# Fitting a minibinder to a helical face of Cas1

This site on the CRISPR-associated endonuclease Cas1 mixes exposed aliphatic and aromatic side chains with hydroxyls, amides and charges. A binder must cover the greasy parts while leaving the polar groups either water or a new partner. Ours is a 91-residue minibinder that approaches with a sheet, a helix and several loops. All structures and binding effects here are computed rather than measured.

Target sequence: MQVIFGRPSAPAFKYKIKYYRTFDEIIGQPDFIFESRSRRPPKNHLNALISFGNSFLYTVCLSQIYRTHLDPRIGYLHTTNFRRFTLNLDVAEIFKPIIVDRVIFTLLGRNMITSSDFEKGTEGIMMKERARQCFVSQLEEKLKTTIKHRDIGRNVSYRRLIRLELYKLEKHLMGEKKYEPLIATW

Starting binder: ERRVEAMVRYAVPVKPSDSLRPILEELAEDLMRFFDGENYSTEFTEDEEGGTLIIRLLFDPGIVTTLTLSKDPDGGPDDWFFDVKVVIRFS

A model of the two together, with the target as the first chain:
């Protein structure tokens, strides 16, 4: 179950590197060149956006785990599965490109965030307050955006898609159904 | 001031170890890999009701996670809660 474990093997790692290198062509701005992924600390403007956006997405995923615990079939953190809650956050890897990366592309393509929105912090490059507010606002709007869900046959928000994905994972861990990750078209 | 918050509570039907800090630090390490693997600092506090680990992402001091293991005040000695709270301040 590759999505659940979220940790690249050597081939999957090379795939992710190729994915991030396409950012330079999509963004097309010298001030936002990817170069390489840096995150201890983020060392350029684009890496700072990615680090913040991913932290936001993981926080949203955590909030949706709470929603799944309202289902009486999912209820408990057992000591034998004490690490189960962190495995649920592996589903965020599905949503990073379709939520975080797309919002980054929009912000930069529309000049809503520019190089003047960044500063040197204690631990790398970080966004100034205006840009943080702008980024969060656009991320929240993306989460409210709906798409037609093939299996349900009606519109569901991206925020709800995250919850549905977590629910599928929990059913797999309970032995009820094989996990089949969402395949995003982009 | 504006923020994004998430809070989750798990019922834990078995008493954790007598030493809460190592459990919380291990959970912190696992959880922080999902906050993009950034460097972080921790602060552990403990009282008779349980233990708390505060986790601060160093690249952004507005992002704070709190992990708590606590006794259920209405339960028996094996009835505990595990709480995860994340706050992202953006203004």
């Amino acid at each position: 179950m590759q999505v659940i474990f979220g940790r690249p093997s050597a081939p999957a790692f090379k795939y992710k590197i190729k994915y991030y290198r396409t950012f330079d062509e999509i963004i097309g701005q010298p001030d936002f060149i990817f170069e390489s992924r840096s995150r201890r600390p983020p060392k350029n403007h684009l890496n700072a956006l990615i680090s913040f956006g991913n932290s936001f997405l993981y926080t949203v995923c955590l909030s949706q785990i709470y929603r799944t615990h309202l289902d009486p079939r999912i209820g408990y953190l057992h000591t034998t599965n004490f690490r189960r809650f962190t495995l649920n956050l592996d589903v965020a890897e599905i949503f990073k490109p379709i939520i975080v990366d797309r919002v980054i592309f929009t912000l930069l393509g529309r000049n809503m965030i520019t190089s003047s929105d960044f500063e040197k912090g204690t631990e790398g490059i970080m966004m100034k307050e205006r840009a943080r507010q702008c980024f969060v606002s656009q991320l929240e709007e993306k989460l409210k955006t709906t798409i037609k869900h093939r299996d349900i046959g009606r519109n569901v928000s991206y925020r709800r898609l995250i919850r549905l994905e977590l629910y599928k994972l929990e059913k797999h861990l309970m032995g009820e159904k094989k996990y089949e990750p969402l395949i995003a078209t982009w | 001031e504006r923020r994004v918050e998430a809070m989750v509570r798990y019922a834990v039907p078995v008493k954790p170890s007598d030493s809460l800090r190592p459990i919380l630090e291990e959970l912190a390490e696992d959880l922080m890999r999902f906050f993009d693997g950034e460097n972080y600092s921790t602060e552990f506090t403990e009282d008779e009701e349980g233990g708390t680990l505060i986790i601060r992402l160093l690249f952004d001091p507005g992002i704070v996670t709190t992990l708590t293991l606590s006794k259920d005040p209405d339960g028996g000695p094996d009835d505990w809660f595990f709480d995860v709270k994340v706050v992202i301040r953006f203004s």

Each mutant is built on, and compared with, the best design so far, called the template. Replacements are always in the binder.

## The 59–60 loop and the first helix

In the predictions, F59D with D60P appears highly detrimental to binding. In the template, F59 rests against target P42 and S51, and D60 forms a salt bridge with target R132. The mutant cannot be placed reliably, so its contacts are unknown, and we keep the template.

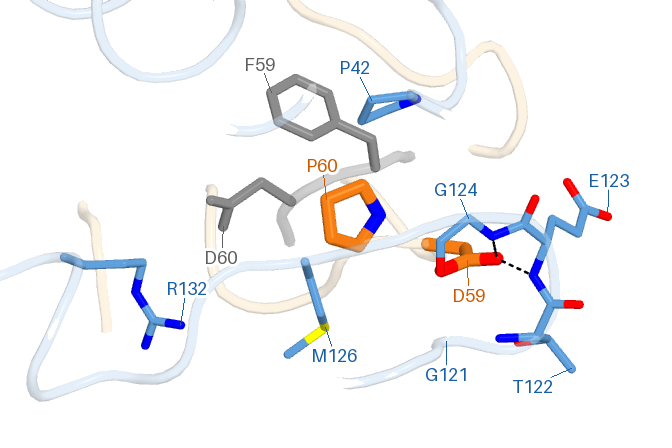
F59D and D60P near target P42, E123 and R132, with old side chains gray, new ones orange and target residues blue. These views use one predicted model apiece and draw its polar contacts as dashes; the text counts only contacts that most of the models share.

If we introduce D30F and E38D, what we see is looser predicted binding. On the helix, F30 still touches target T86 but cannot keep aspartate's salt bridge to target R83. Loop residue 38 trades target R39 and a hydrogen bond to target S51 for a salt bridge with target R40. Either replacement could be responsible, and neither is kept.

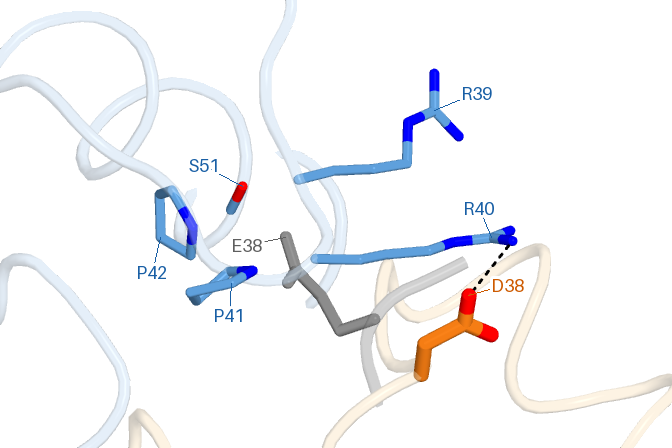
E38D beside target R39, R40 and S51.

For the F59D variant alone, predicted affinity relative to the template falls. Aspartate only grazes the target around P42, where the ring used to rest, and binder E38 loses its hydrogen bond to target S51. In this pose, the loop probably gives up packing without gaining a polar partner.

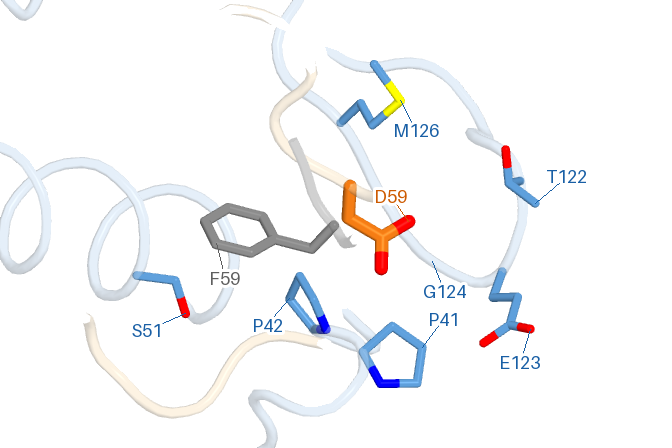
F59D among target P41, P42, S51 and E123.

There is reason to expect that I23M makes binding neither stronger nor weaker. Both side chains reach from the helix to target F82, which seems content with either hydrophobic partner. We retain I23.

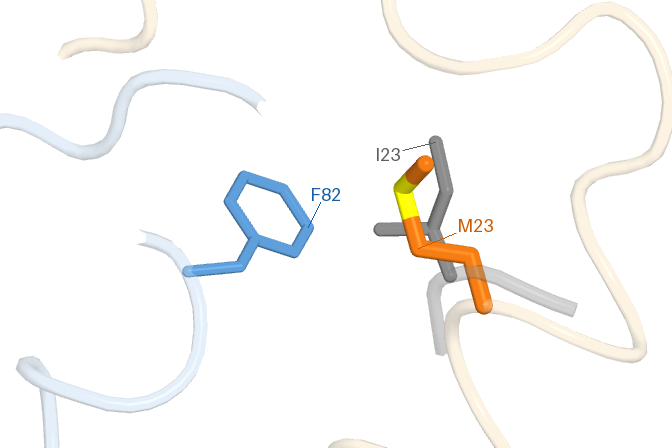
I23M next to target F82.

## The first strand, position 58 and the tail

Y10F with S91H appears strongly detrimental to modelled binding. In the template, Y10 on the first strand lies against target H69, L77 and F85, while terminal S91 meets target Q133. No dependable pose emerges for the mutant, so we drop the pair without knowing which is to blame.

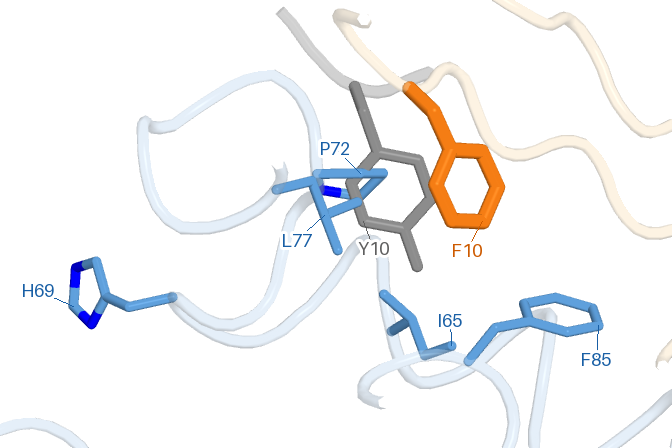
Y10F near target H69, L77 and F85.

If we introduce L58K, we can expect much looser binding. This loop leucine leans on target E123, so a positive charge might seem attractive, yet the mutant finds no convincing placement. The loop may need a hydrophobic side chain here more than an exposed ion pair.

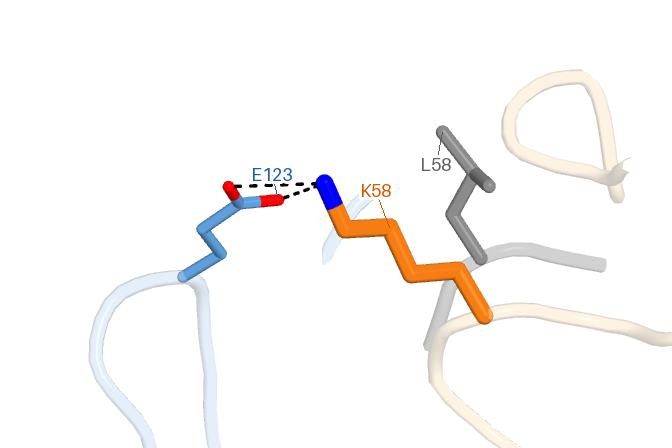
L58K beside target E123.

For the variant with L58F and F90L, predicted affinity rises. F58 preserves the contact with target E123. In the tail, F90 lies across target R132, Q133 and V136, whereas the smaller L90 keeps V136 and hydrogen-bonds to Q133 through its own backbone. Leucine may let the tail settle differently, though the credit cannot be divided. Both replacements enter the template.

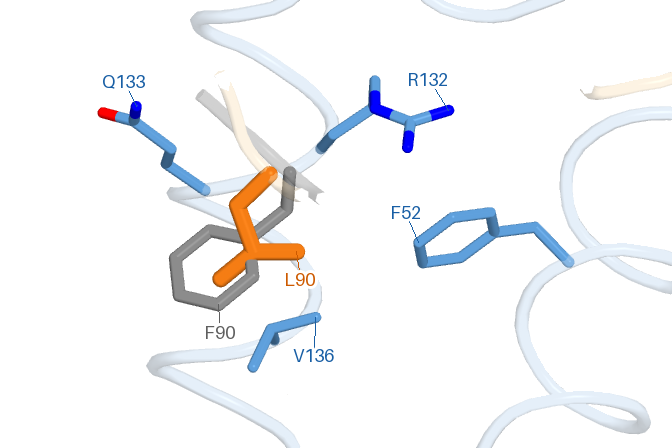
F90L beside target R132, Q133 and V136.

We can expect S91Y to leave binding about as strong as before. Tyrosine retains serine's contact with target E129 and also reaches target Q133, but extra surface at a probably mobile chain end seems worth little. S91 stays.

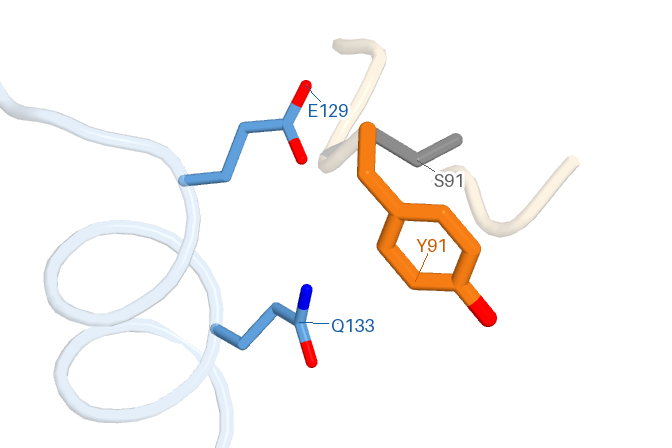
S91Y near target E129 and Q133.

Y10F alone appears inconsequential for predicted binding. The ring still meets target F85 and adds target P72, suggesting that the hydroxyl is dispensable in this pose. This does not prove S91H caused the earlier loss, because the template has since changed. We keep Y10.

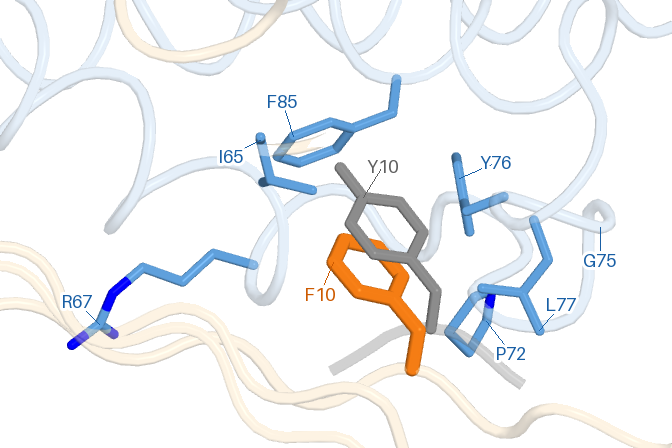
Y10F with target P72, L77 and F85.

## The sheet face and its neighbouring loop

If we introduce V4T and V8F on the first strand, modelled binding loosens. T4 touches target F56 as valine does. Position 8 keeps target L62 but exchanges target I65 for Y66 and F85, while binder V84 loses target L62 and F85. The large ring may displace its neighbour, although threonine's polarity could also cost something.

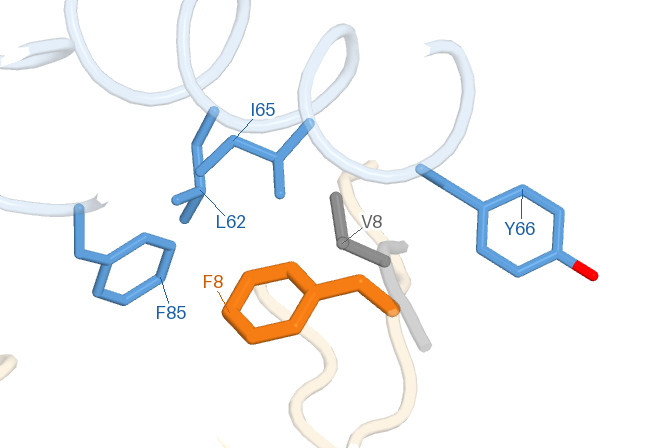
V8F among target L62, I65, Y66 and F85.

For the variant with F82Y and V84M, computed affinity falls. These fifth-strand positions keep their partners: target F85 for both, and target L62 for residue 84. The binder helix, however, loses contacts with target R83, F85 and T86, perhaps because added bulk on the sheet nudges it away. The template is unchanged.

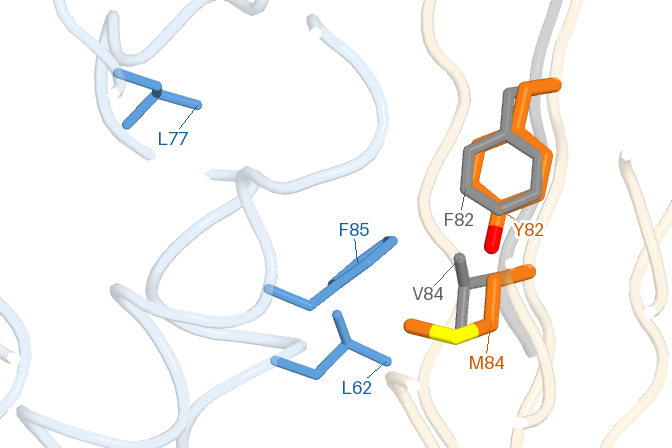
V84M and F82Y facing target L62, L77 and F85.

There is reason to expect that F59D, on the present template, makes binding much stronger. The ring's contacts with target P42, S51 and F52 give way to an aspartate that touches and hydrogen-bonds to S51. The whole pose shifts, and binder Y10 gains target R84 and a hydrogen bond to target N88. Since the same replacement ranks worse on the starting binder, L58F, F90L or both probably make this arrangement accessible. D59 joins the template.

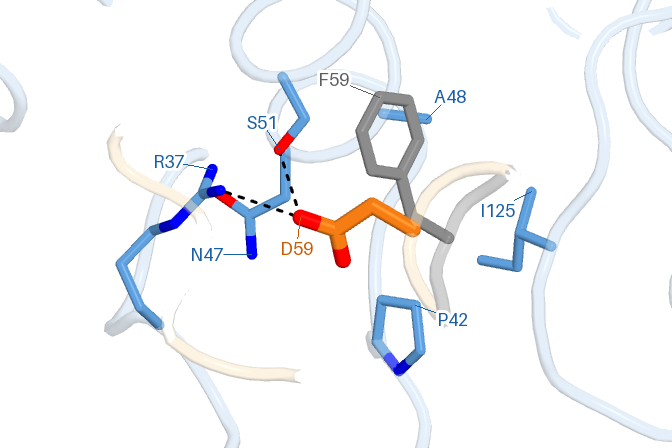
F59D near target P42, S51 and I125, with the old binder laid onto the new pose.

A6V appears severely detrimental to predicted binding. Alanine on the first strand sits against target T59 and L62, and valine keeps both while adding target S63. The contacts alone do not explain so large a loss, but a branched side chain may be too bulky where sheet meets helix. We keep alanine.

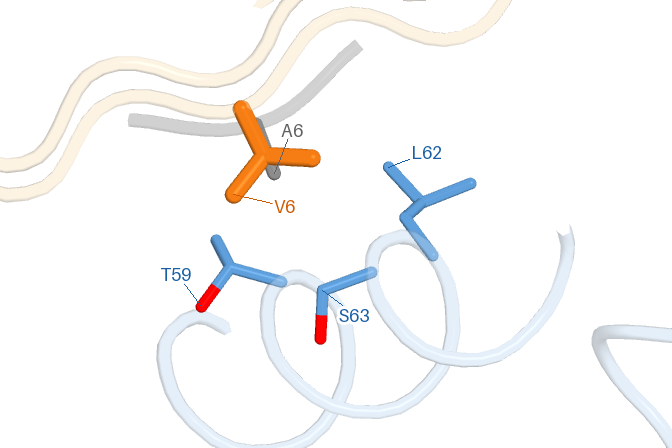
A6V against target T59, L62 and S63.

If we introduce P13N and D60P, what we see is tighter computed binding. On the first strand, P13 contacts target F82, which N13 only brushes. P60 gives up the salt bridge to target R132 and nestles against target A48, F52 and M127, while binder D59 moves its hydrogen bond from target S51 to the backbone of target I125. Proline's rigid, nonpolar ring plausibly suits this patch, though its effect is not isolated. Both are carried forward.

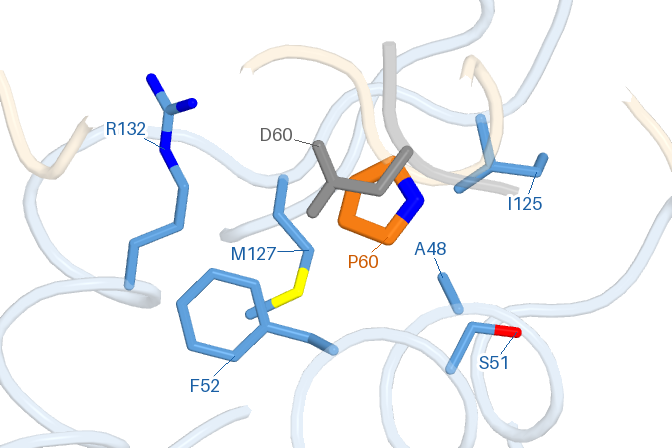
D60P among target A48, F52, M127 and R132.

For the variant with F58D and V86A, predicted affinity drops. D58 loses target E123, whose like charge may repel it, and finds no lasting partner. On the fifth strand, V86 spans target Y58, T59 and L62, whereas alanine reaches only Y58. Either loss could matter, and we keep neither replacement.

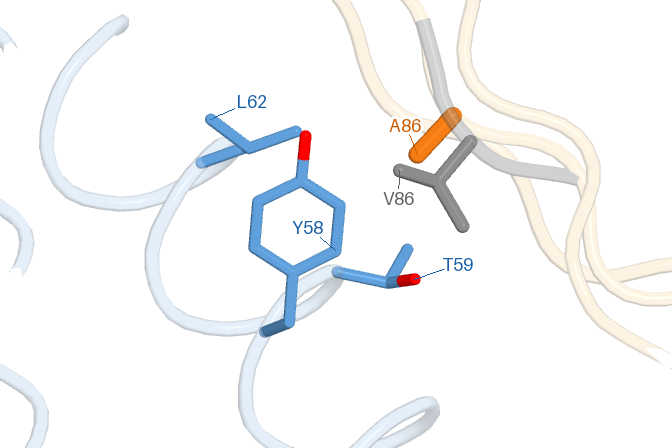
V86A opposite target Y58, T59 and L62.

## The polar rim

D30L with R89K is expected to make binding neither stronger nor weaker. In this pose, helix position 30 only skims target T86 and L89, whichever residue it carries. R89 hardly reaches target R132, and K89 hydrogen-bonds to it through the binder backbone. Neither side chain seems to bear much load, so the template stands.

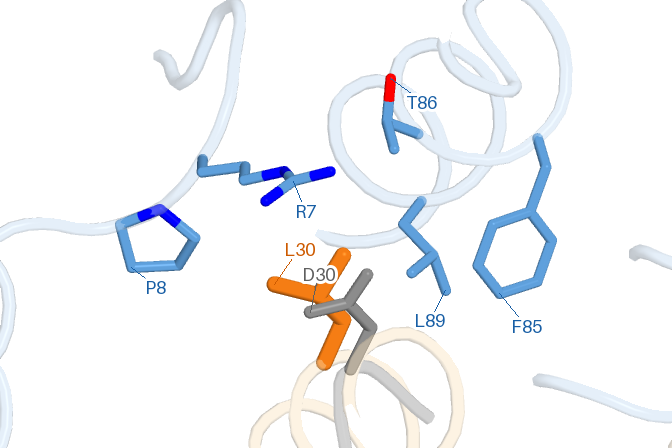
D30L near target F85, T86 and L89.

D36N with F58L appears inconsequential for modelled binding. Loop residue D36 forms salt bridges with target K16 and K96. Asparagine loses these and a hydrogen bond to target N54, but hydrogen-bonds to K16 and keeps target I50 and S51. L58 meets target E123 as phenylalanine does. A neutral polar group at 36 seems adequate in this pairing, which we do not adopt.

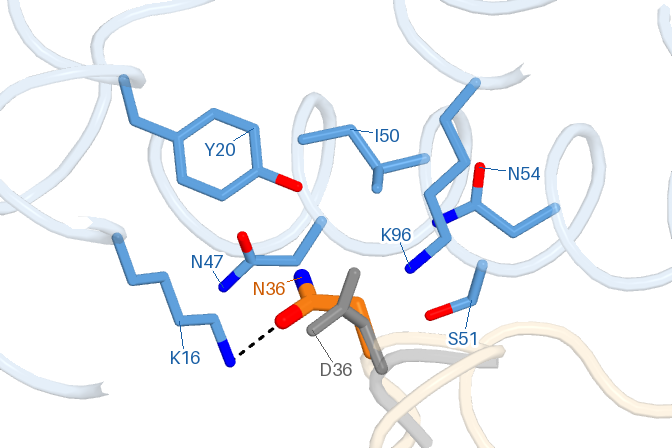
D36N among target K16, I50, S51, N54 and K96.

If we introduce E38D, predicted binding holds steady. Neither acid has a persistent target partner from this loop position. Binder D36 loses its links to target N54 and K96 at no evident cost, and E38 remains.

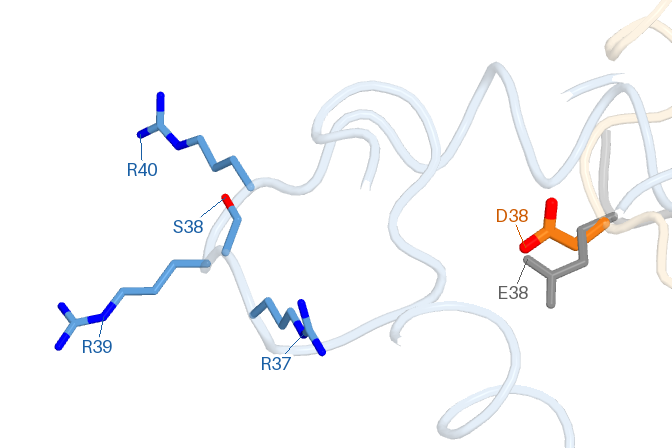
E38D near target R37, R39 and R40.

## The whole interface

The best design overall carries P13N, L58F, F59D, D60P and F90L, and is predicted to bind far better than the start.

Final binder: ERRVEAMVRYAVNVKPSDSLRPILEELAEDLMRFFDGENYSTEFTEDEEGGTLIIRLFDPPGIVTTLTLSKDPDGGPDDWFFDVKVVIRLS

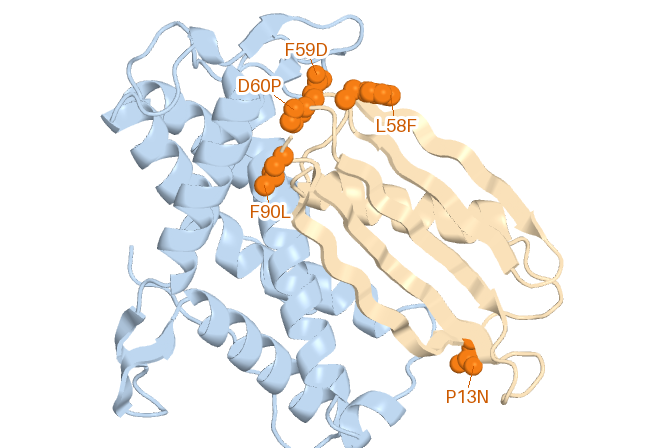
The final complex, with the target pale blue, the binder pale orange and side chains that differ from the start as orange spheres.

The predictions favor a sheet of compact hydrophobic residues, with binder A6, V8, V84, V86 and I88 covering the target helix around T59 and L62. Extra bulk at position 6 is strongly disfavored, and paired replacements caution against enlarging 8 or 84 or trimming 86. Alongside them, binder Y10, I23 and L27 cover target F82 and F85, while F34 and F35, which are never varied, lie against target Y58.

In the loops, the predictions favor leucine or phenylalanine at binder position 58, and mutants with either charge there fare worse. They favor aspartate at 59 for hydrogen bonding and proline at 60 for nonpolar contact, but only in a binder that already has F58 and L90, and with N13 accompanying the proline. The same loop pair ranks far worse on the starting design, so these residues are best treated as a set. In the final pose, binder positions 30, 36, 38 and 89 tolerate the replacements tried, suggesting that this target asks more for a close-fitting sheet and loop than for particular charges at the rim.